Reading the edits to a nanobody against a DUF6504 protein

The starting design is a 122-residue nanobody, modelled against a DUF6504 domain-containing protein from candidate-phyla bacteria. Nothing here comes from a binding experiment: structures and effects alike are computed.

Target sequence: MDKKEKFVSESITPVTGTFDTGAMARGEPGLPAQFVWRETKYSVTKILDKWKESSPCKSGGKEKYVRKHWYKIETKSGEIMNIYFERKSLPRGQRKIRWWLYSIIEE

Starting nanobody: QVQLVESGGGSVQAGGSLRLSCAASGSISVVLIMGWYRQAPGKQRELVAAIGLGGITAYADFVKGRFTISRDNAKNTVYLQMNSLKPEDTAVYYCKALIEIRGPEIEFYEYWGQGTQVTVSS

In silico complex, binder last:
Amino acid sequence: MDKKEKFVSESITPVTGTFDTGAMARGEPGLPAQFVWRETKYSVTKILDKWKESSPCKSGGKEKYVRKHWYKIETKSGEIMNIYFERKSLPRGQRKIRWWLYSIIEE
Amino acid sequence: QVQLVESGGGSVQAGGSLRLSCAASGSISVVLIMGWYRQAPGKQRELVAAIGLGGITAYADFVKGRFTISRDNAKNTVYLQMNSLKPEDTAVYYCKALIEIRGPEIEFYEYWGQGTQVTVSS
Repeated sequence: MDKKEKFVSESITPVTGTFDTGAMARGEPGLPAQFVWRETKYSVTKILDKWKESSPCKSGGKEKYVRKHWYKIETKSGEIMNIYFERKSLPRGQRKIRWWLYSIIEE
Repeated sequence: QVQLVESGGGSVQAGGSLRLSCAASGSISVVLIMGWYRQAPGKQRELVAAIGLGGITAYADFVKGRFTISRDNAKNTVYLQMNSLKPEDTAVYYCKALIEIRGPEIEFYEYWGQGTQVTVSS
């Protein structure tokens, strides 16, 4: 049983109203239950794994901040996907929120 | 292009009440979630309360029962009614909003306010 990872590295668009507001309230990304990739809507049925990727602080201190929040998910149509959330810093401490499809696990 | 304006902070005796307000203005299509975070000196910023689209709320364990969050969707404004205040509630309180902006593409942004001081005396 060989699984192959197909790398994608493309943005996805969360469907408005499907965010996990409880997680957002706790300061987490709030994984959307639905998103669009290449004009196709996908529904998340399971979170198989999640982890955080941290980076050193630019100030040169020992502090770290979470750069990416990773989720391995299963979709309603059966795809296994690795997706992640990131914040892109903007002026005045504002952040653009981006979700990315990193890869799809195929059989 | 989006601004969060906080008000209602100040000093109060233990057992007292304050009401915080945060209004979001600018080019906004949808305010998905708004909330309050606080940071005391030497501590990490922590959630106090948040409210999402449709009125779903979340509260940190330490403030549940004493504080009430509400929102006025027509004004893109969130309120935090803070009752039975304790000296431990002394902190800078920050408003945070997650905003959807609709243009050629749908984009999502996170904004923070500048913070308002709450001081609770013994």

Numbering runs sequentially along each chain, not by an antibody scheme. The binder's CDR1 residues L32 and I33 rest on target F19, M24 and A25, and A50 and A58 of CDR2 also meet A25. In CDR3, binder F108 lies among target P14, F19 and I97, and the stretch from E107 to Y111 follows the strand that carries target Q94 to I97. Each variant edits the best design so far, called the current lead, and is compared with it.

What happens with I33R in CDR1 and E100D and F108Y in CDR3? The variant is predicted to destabilize the complex severely. In the current lead, binder I33 covers target M24 and A25, while binder E100 hydrogen-bonds to target T16. Arginine brings charge to a nonpolar patch, aspartate shortens the reach toward T16, and tyrosine adds a hydroxyl to the ring at 108. No reliable pose emerges to separate these effects.

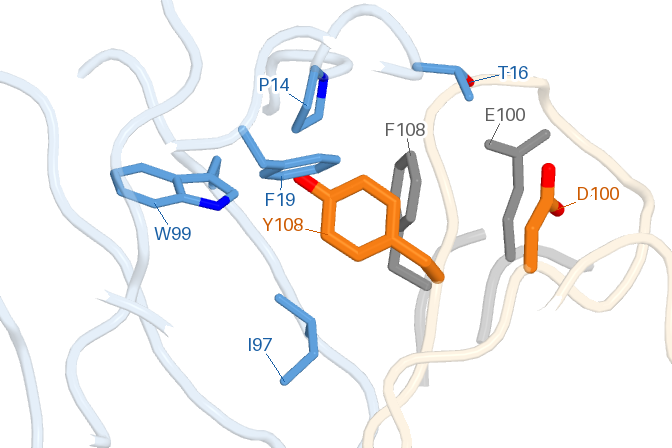
F108Y and E100D laid onto the earlier pose, with old side chains gray, new ones orange and target P14, T16, F19, I97 and W99 blue. Dashes in these pictures mark polar contacts in a single prediction; only those that persist from model to model count as bonds in the text.

How does the CDR2 edit I56T fare? It is predicted to leave binding about the same. Isoleucine only grazes target T21, and so does threonine, which suggests that this peripheral position is fairly indifferent to polarity. The current lead stays.

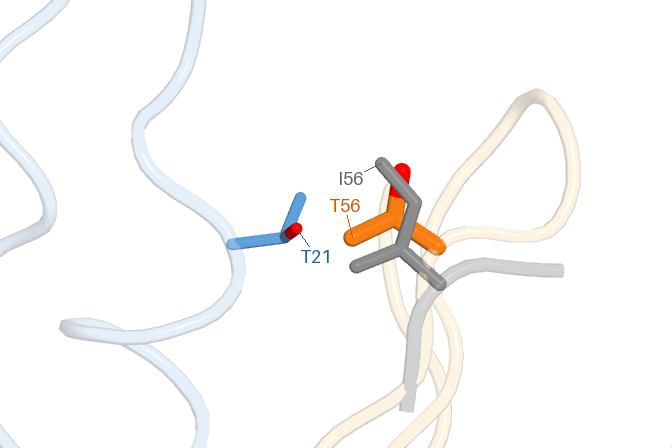
I56T beside target T21.

What follows from combining L32F and I33F in CDR1 with K96I and L98I in CDR3? Binding is predicted to diminish sharply, and the binder cannot be placed with confidence. Two rigid rings replace the aliphatic side chains that met target F19, M24 and A25, so crowding is a possibility. The variant also removes the charge of binder K96 near target R87 and reshapes the leucine that touched target M24 and I97. No single edit can be blamed.

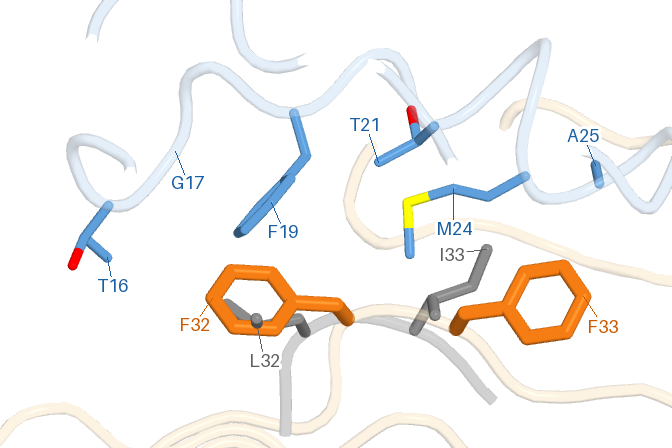
I33F and L32F near target T16, G17, F19, T21, M24 and A25.

Suppose the edits are I33V, F108L and E110A: what then? Together they are predicted to impair binding. Binder V33 keeps target M24 but loses A25. Binder L108 touches only target I97, giving up P14, F19 and the backbone hydrogen bond. Replacing binder E110 costs the salt bridge to target R87 and the backbone bond to R95. The pose shifts, and new CDR2 contacts with target T16 and T21 apparently fail to compensate.

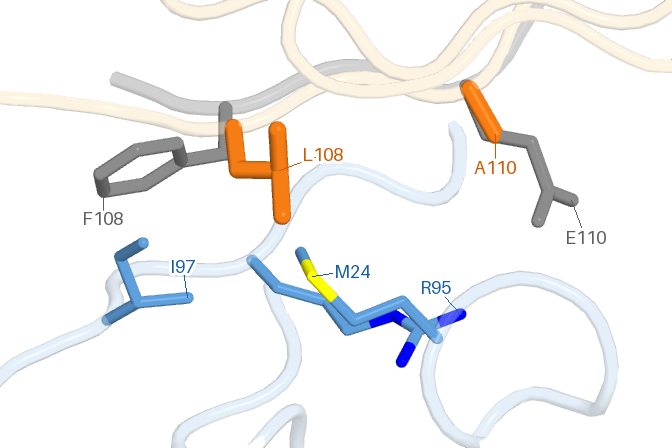
F108L and E110A with target M24, R95 and I97, the old binder laid onto the new pose.

What about three consecutive CDR3 edits, F108L, Y109D and E110Y? The predicted result is a badly destabilized complex with no dependable pose. The variant removes the ring facing target P14, F19 and I97, the ring lying on target L90 and K96, and the acid paired with target R87. Plausibly too little remains to hold CDR3 along the target's strand.

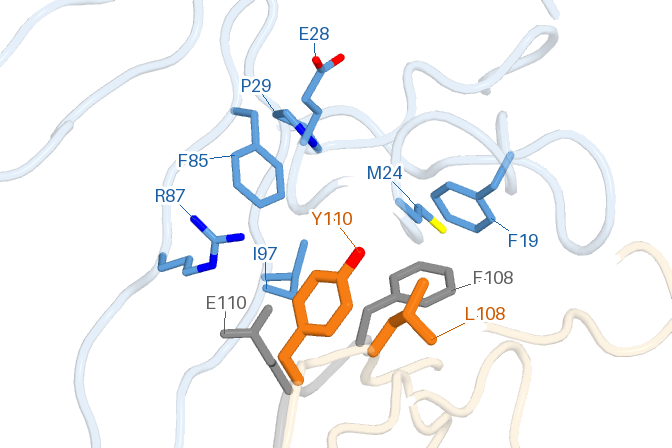
F108L and E110Y laid onto the earlier pose, near target F19, M24, E28, P29, F85, R87 and I97.

Where does L32M, alone in CDR1, leave the design? It is predicted to diminish binding. Methionine retains leucine's contact with target F19 and reaches T16 too, so the contacts do not explain the loss. A flexible, unbranched chain may cost more to hold in place.

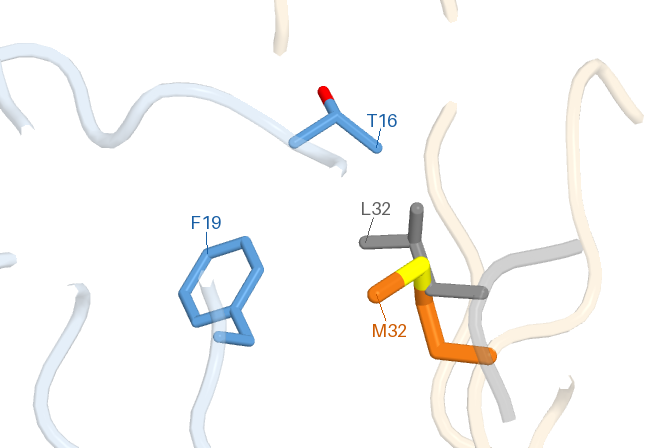
L32M with target T16 and F19.

What is the effect of L32N and I33A with Y109D? They are predicted to impair binding greatly, leaving the pose uncertain. Asparagine puts a polar amide where leucine met target F19, alanine offers little surface to target M24 and A25, and aspartate replaces the ring against target L90 and K96. The combined loss of hydrophobic surface is a likely cause.

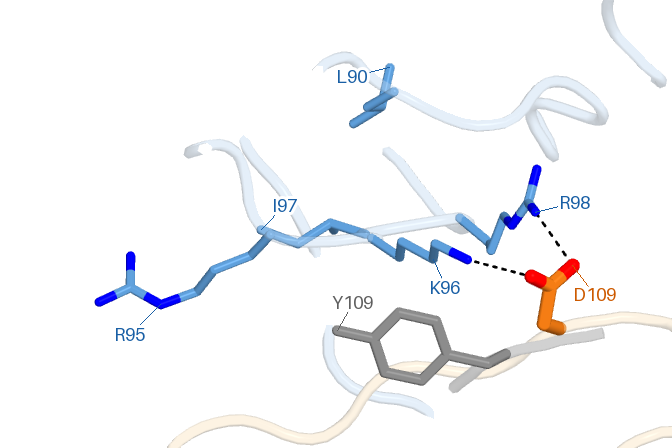
Y109D near target L90, R95, K96, I97 and R98.

What does F108D do by itself in CDR3? This edit is predicted to destabilize the complex drastically, and no trustworthy pose remains. Phenylalanine fills the nonpolar space among target P14, F19 and I97. Aspartate is too small to do that, and its charge is costly to remove from water. With nothing else changed, the result points to binder position 108 as an anchor.

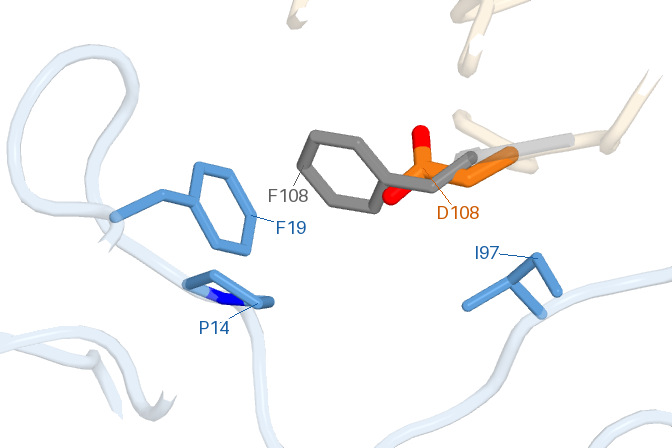
F108D with target P14, F19 and I97.

How do I33T, E107K and F108P work out together? A steep decline in binding is predicted, again without a settled pose. Threonine makes binder position 33 smaller and more polar, and lysine at 107 turns an attraction to target K96 into potential repulsion. Proline at 108 lacks both an aromatic ring and a backbone NH, which could disturb the pairing with target I97. Any of these may contribute.

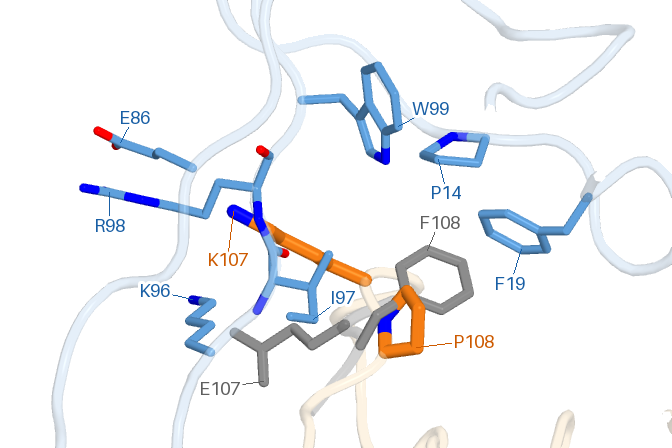
F108P and E107K laid onto the earlier pose, near target P14, F19, E86, K96, I97, R98 and W99.

What comes of I56V in CDR2 with K96Q, L98G and E107Q in CDR3? Predicted binding is essentially unchanged, so the edits are not kept. Binder G98 gives up target M24 and I97, and binder Q107 still lies against target K96 but without a salt bridge. Meanwhile the like-charge pairing of binder K96 with target R87 disappears. Binder V56 meets target G22, and binder L32, Q44 and A58 gain contacts with target M24, E63 and R26 respectively. Gains and losses may simply cancel.

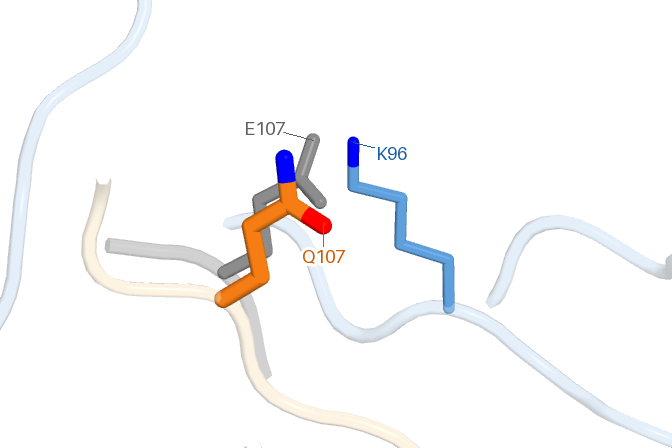
E107Q beside target K96.

What if V30S, A58N, E105G and F108Y are spread across the three loops? The set is predicted to impair binding severely, and the model finds no convincing placement. Binder V30 and E105 have no steady partners in the current lead, though serine and glycine could alter loop shape. Asparagine brings a polar group to the contact with target A25, and tyrosine enlarges the anchor ring. The cause remains unresolved.

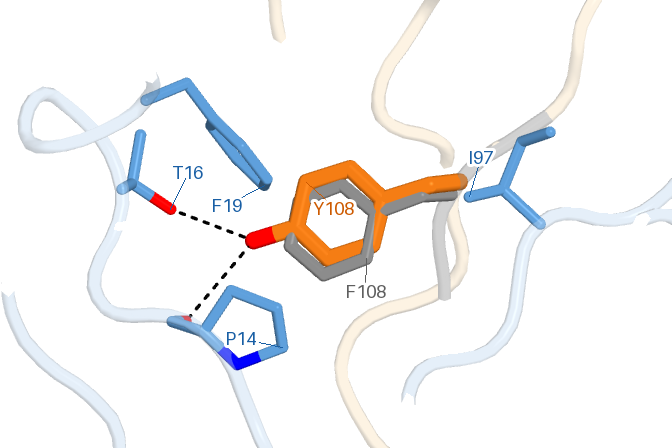
F108Y with target P14, T16, F19 and I97.

How does E107R perform as a lone CDR3 edit? The model predicts that it destabilizes the complex. Glutamate lies against target K96 and forms a salt bridge, whereas arginine makes no lasting contact. Since neutral glutamine is tolerated in a combined variant, charge repulsion may matter here as well as the missing bridge.

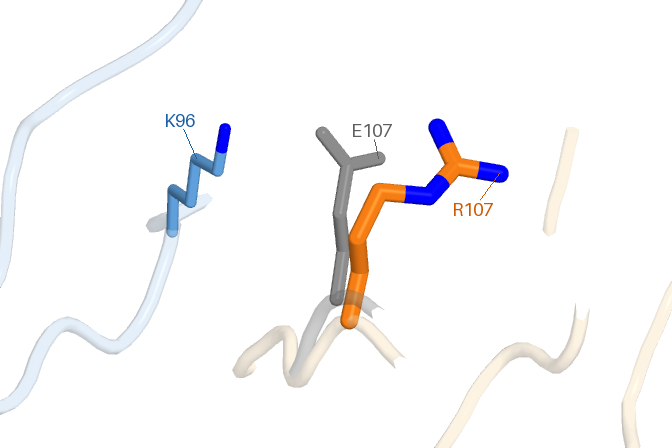
E107R beside target K96.

What does the CDR1 edit I33L bring? It is predicted to improve binding, and this variant becomes the current lead. Leucine touches the same target residues, M24 and A25, but branches farther from the backbone and may fit them better. Binder K96 also no longer sits close to target R87, which could ease repulsion, although the contacts do not settle the reason.

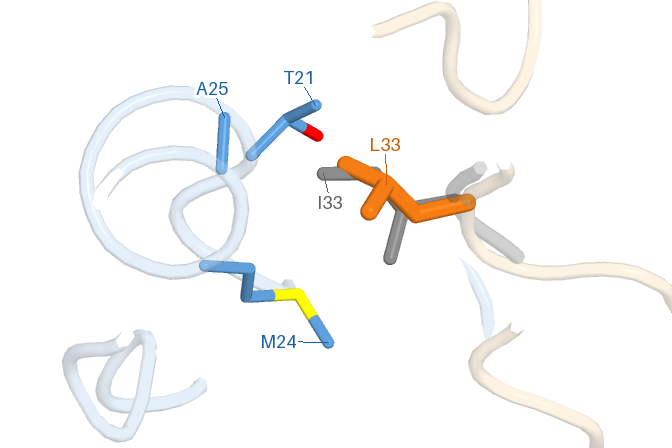
I33L with target T21, M24 and A25.

With L33 in place, what do R102H, F108D and Y109Q do in CDR3? They are predicted to diminish binding greatly. Binder H102 loses arginine's hydrogen bond to target T16 and merely brushes target K96, while neither binder D108 nor Q109 holds a steady contact. The pose slides, so that binder L33 and I56 meet target T21 and binder E100 and I106 let go of target T16 and T13. This agrees with the result for F108D alone.

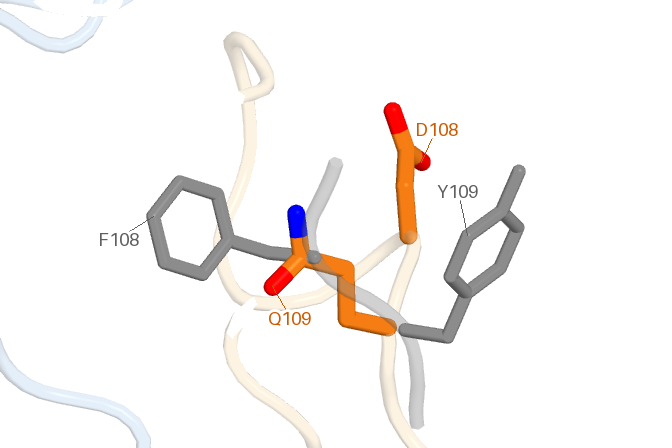
F108D and Y109Q, with the old binder laid onto the new pose and no target residues drawn.

What results from one edit in each loop, L32I, A58H and F108Y? The trio is predicted to stabilize the complex and is carried forward. Binder I32 touches target M24 as well as F19. Where alanine only skimmed target A25, binder H58 rests against T21, G22 and A25 and hydrogen-bonds to T21. Binder Y108 preserves phenylalanine's contacts and adds a hydrogen bond to the backbone of target P14. Credit cannot be divided, but the earlier setbacks with F108Y seem to depend on the surrounding sequence.

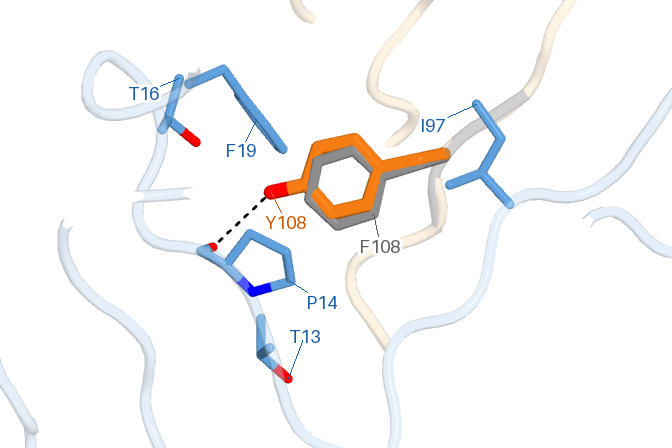
F108Y with target T13, P14, T16, F19 and I97.

How does the design respond to G54Y in CDR2 with L98V, R102L and E105T in CDR3? These edits are predicted to boost binding, and all join the current lead. Their own contacts explain little: binder Y54 just reaches target G17, binder V98 keeps target M24 but loses I97, and binder L102 and T105 have no steady partners. Elsewhere, binder V30 now meets target T16, and binder Y108 hydrogen-bonds to that residue's side chain and backbone, although binder E100 lies less closely against it. The benefit may come from the loops settling differently.

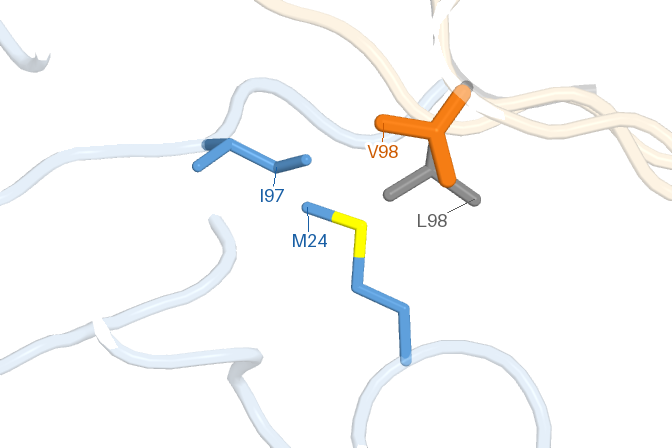
L98V with target M24 and I97.

What is the outcome of L33W in CDR1? Binding is predicted to diminish. Tryptophan keeps target M24 and A25 and adds T21, but binder I32 loses target M24, and binder Y37 and H58 no longer rest on target A25. Binder K96 is also back near target R87. The large ring appears to displace its neighbours, outweighing new contacts from binder H58 to target G22 and binder V98 to target I97.

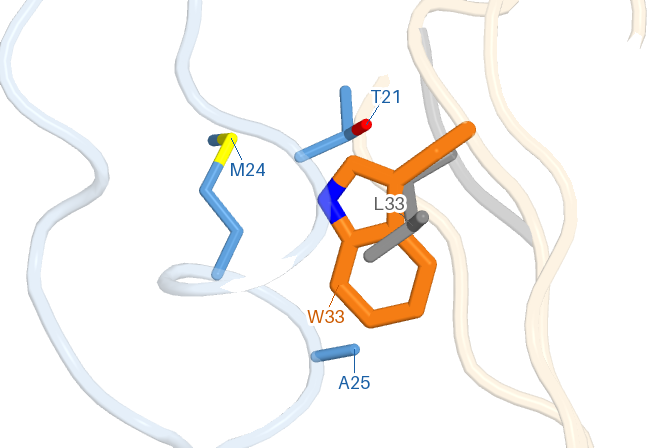
L33W with target T21, M24 and A25.

What difference does Y111K make at the end of CDR3? Binding is predicted to hold about steady, and the current lead keeps its tyrosine. Lysine also lies along target Q94 and adds a hydrogen bond to the backbone of target R92. Such a bond at the rim probably competes with water and gains little.

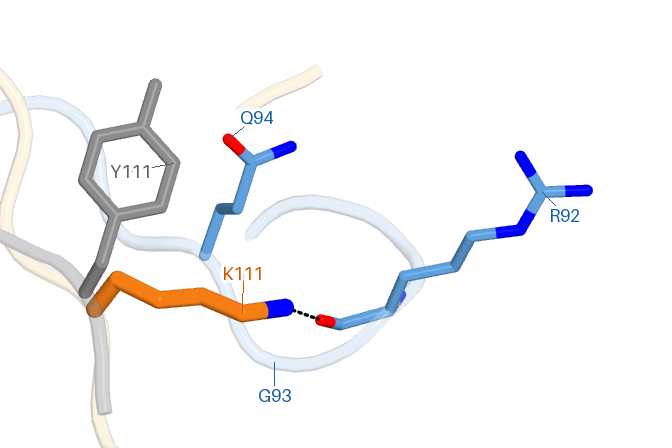
Y111K with target R92, G93 and Q94.

And how does L33N in CDR1 turn out? It is predicted to impair binding and is set aside. Asparagine touches target T21 and M24 but loses A25, even as binder A50 picks up A25 and binder V98 reaches target I97. Though close to leucine in shape, its polar amide probably suits this nonpolar patch less well.

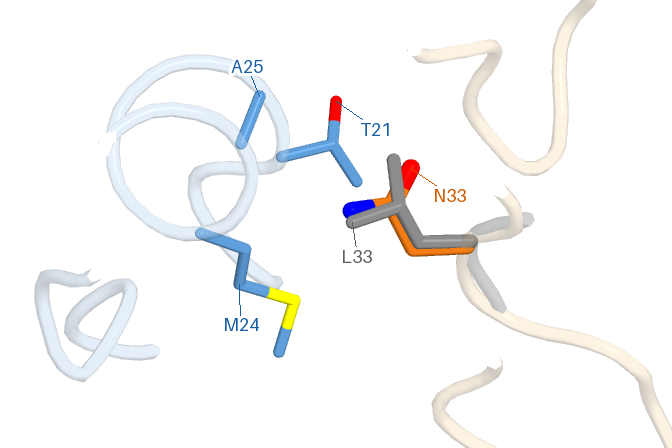
L33N with target T21, M24 and A25.

The best design overall carries L32I, I33L, G54Y, A58H, L98V, R102L, E105T and F108Y. It is predicted to bind far better than the start, with a confidently modelled interface.

Final nanobody: QVQLVESGGGSVQAGGSLRLSCAASGSISVVILMGWYRQAPGKQRELVAAIGLYGITHYADFVKGRFTISRDNAKNTVYLQMNSLKPEDTAVYYCKAVIEILGPTIEYYEYWGQGTQVTVSS

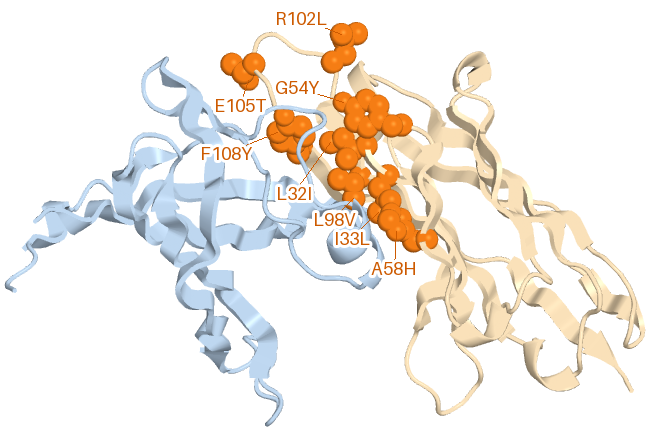
The whole final complex, with the target pale blue, the binder pale orange and side chains that differ from the start as orange spheres.

The predictions favor an aromatic anchor at binder position 108, seated among target P14, F19 and I97 and paired through its backbone with I97. In the final design it is tyrosine, which also hydrogen-bonds to target P14 and T16. Beside it, they favor medium-sized, branched hydrophobic residues over target F19, M24 and A25. Leucine at binder position 33 has support from a single edit, while isoleucine at 32 and histidine at 58, which reaches target T21, are supported only in combination.

Along the target's basic strands, the favored designs keep binder E107 opposite target K96, binder E110 near target R87 and R95, and the ring of binder Y109 against target L90 and K96. Binder positions 56 and 111 look more permissive. The predictions argue against aspartate at the anchor, positive charge at 107, methionine at 32, and either a very bulky or a polar side chain at 33.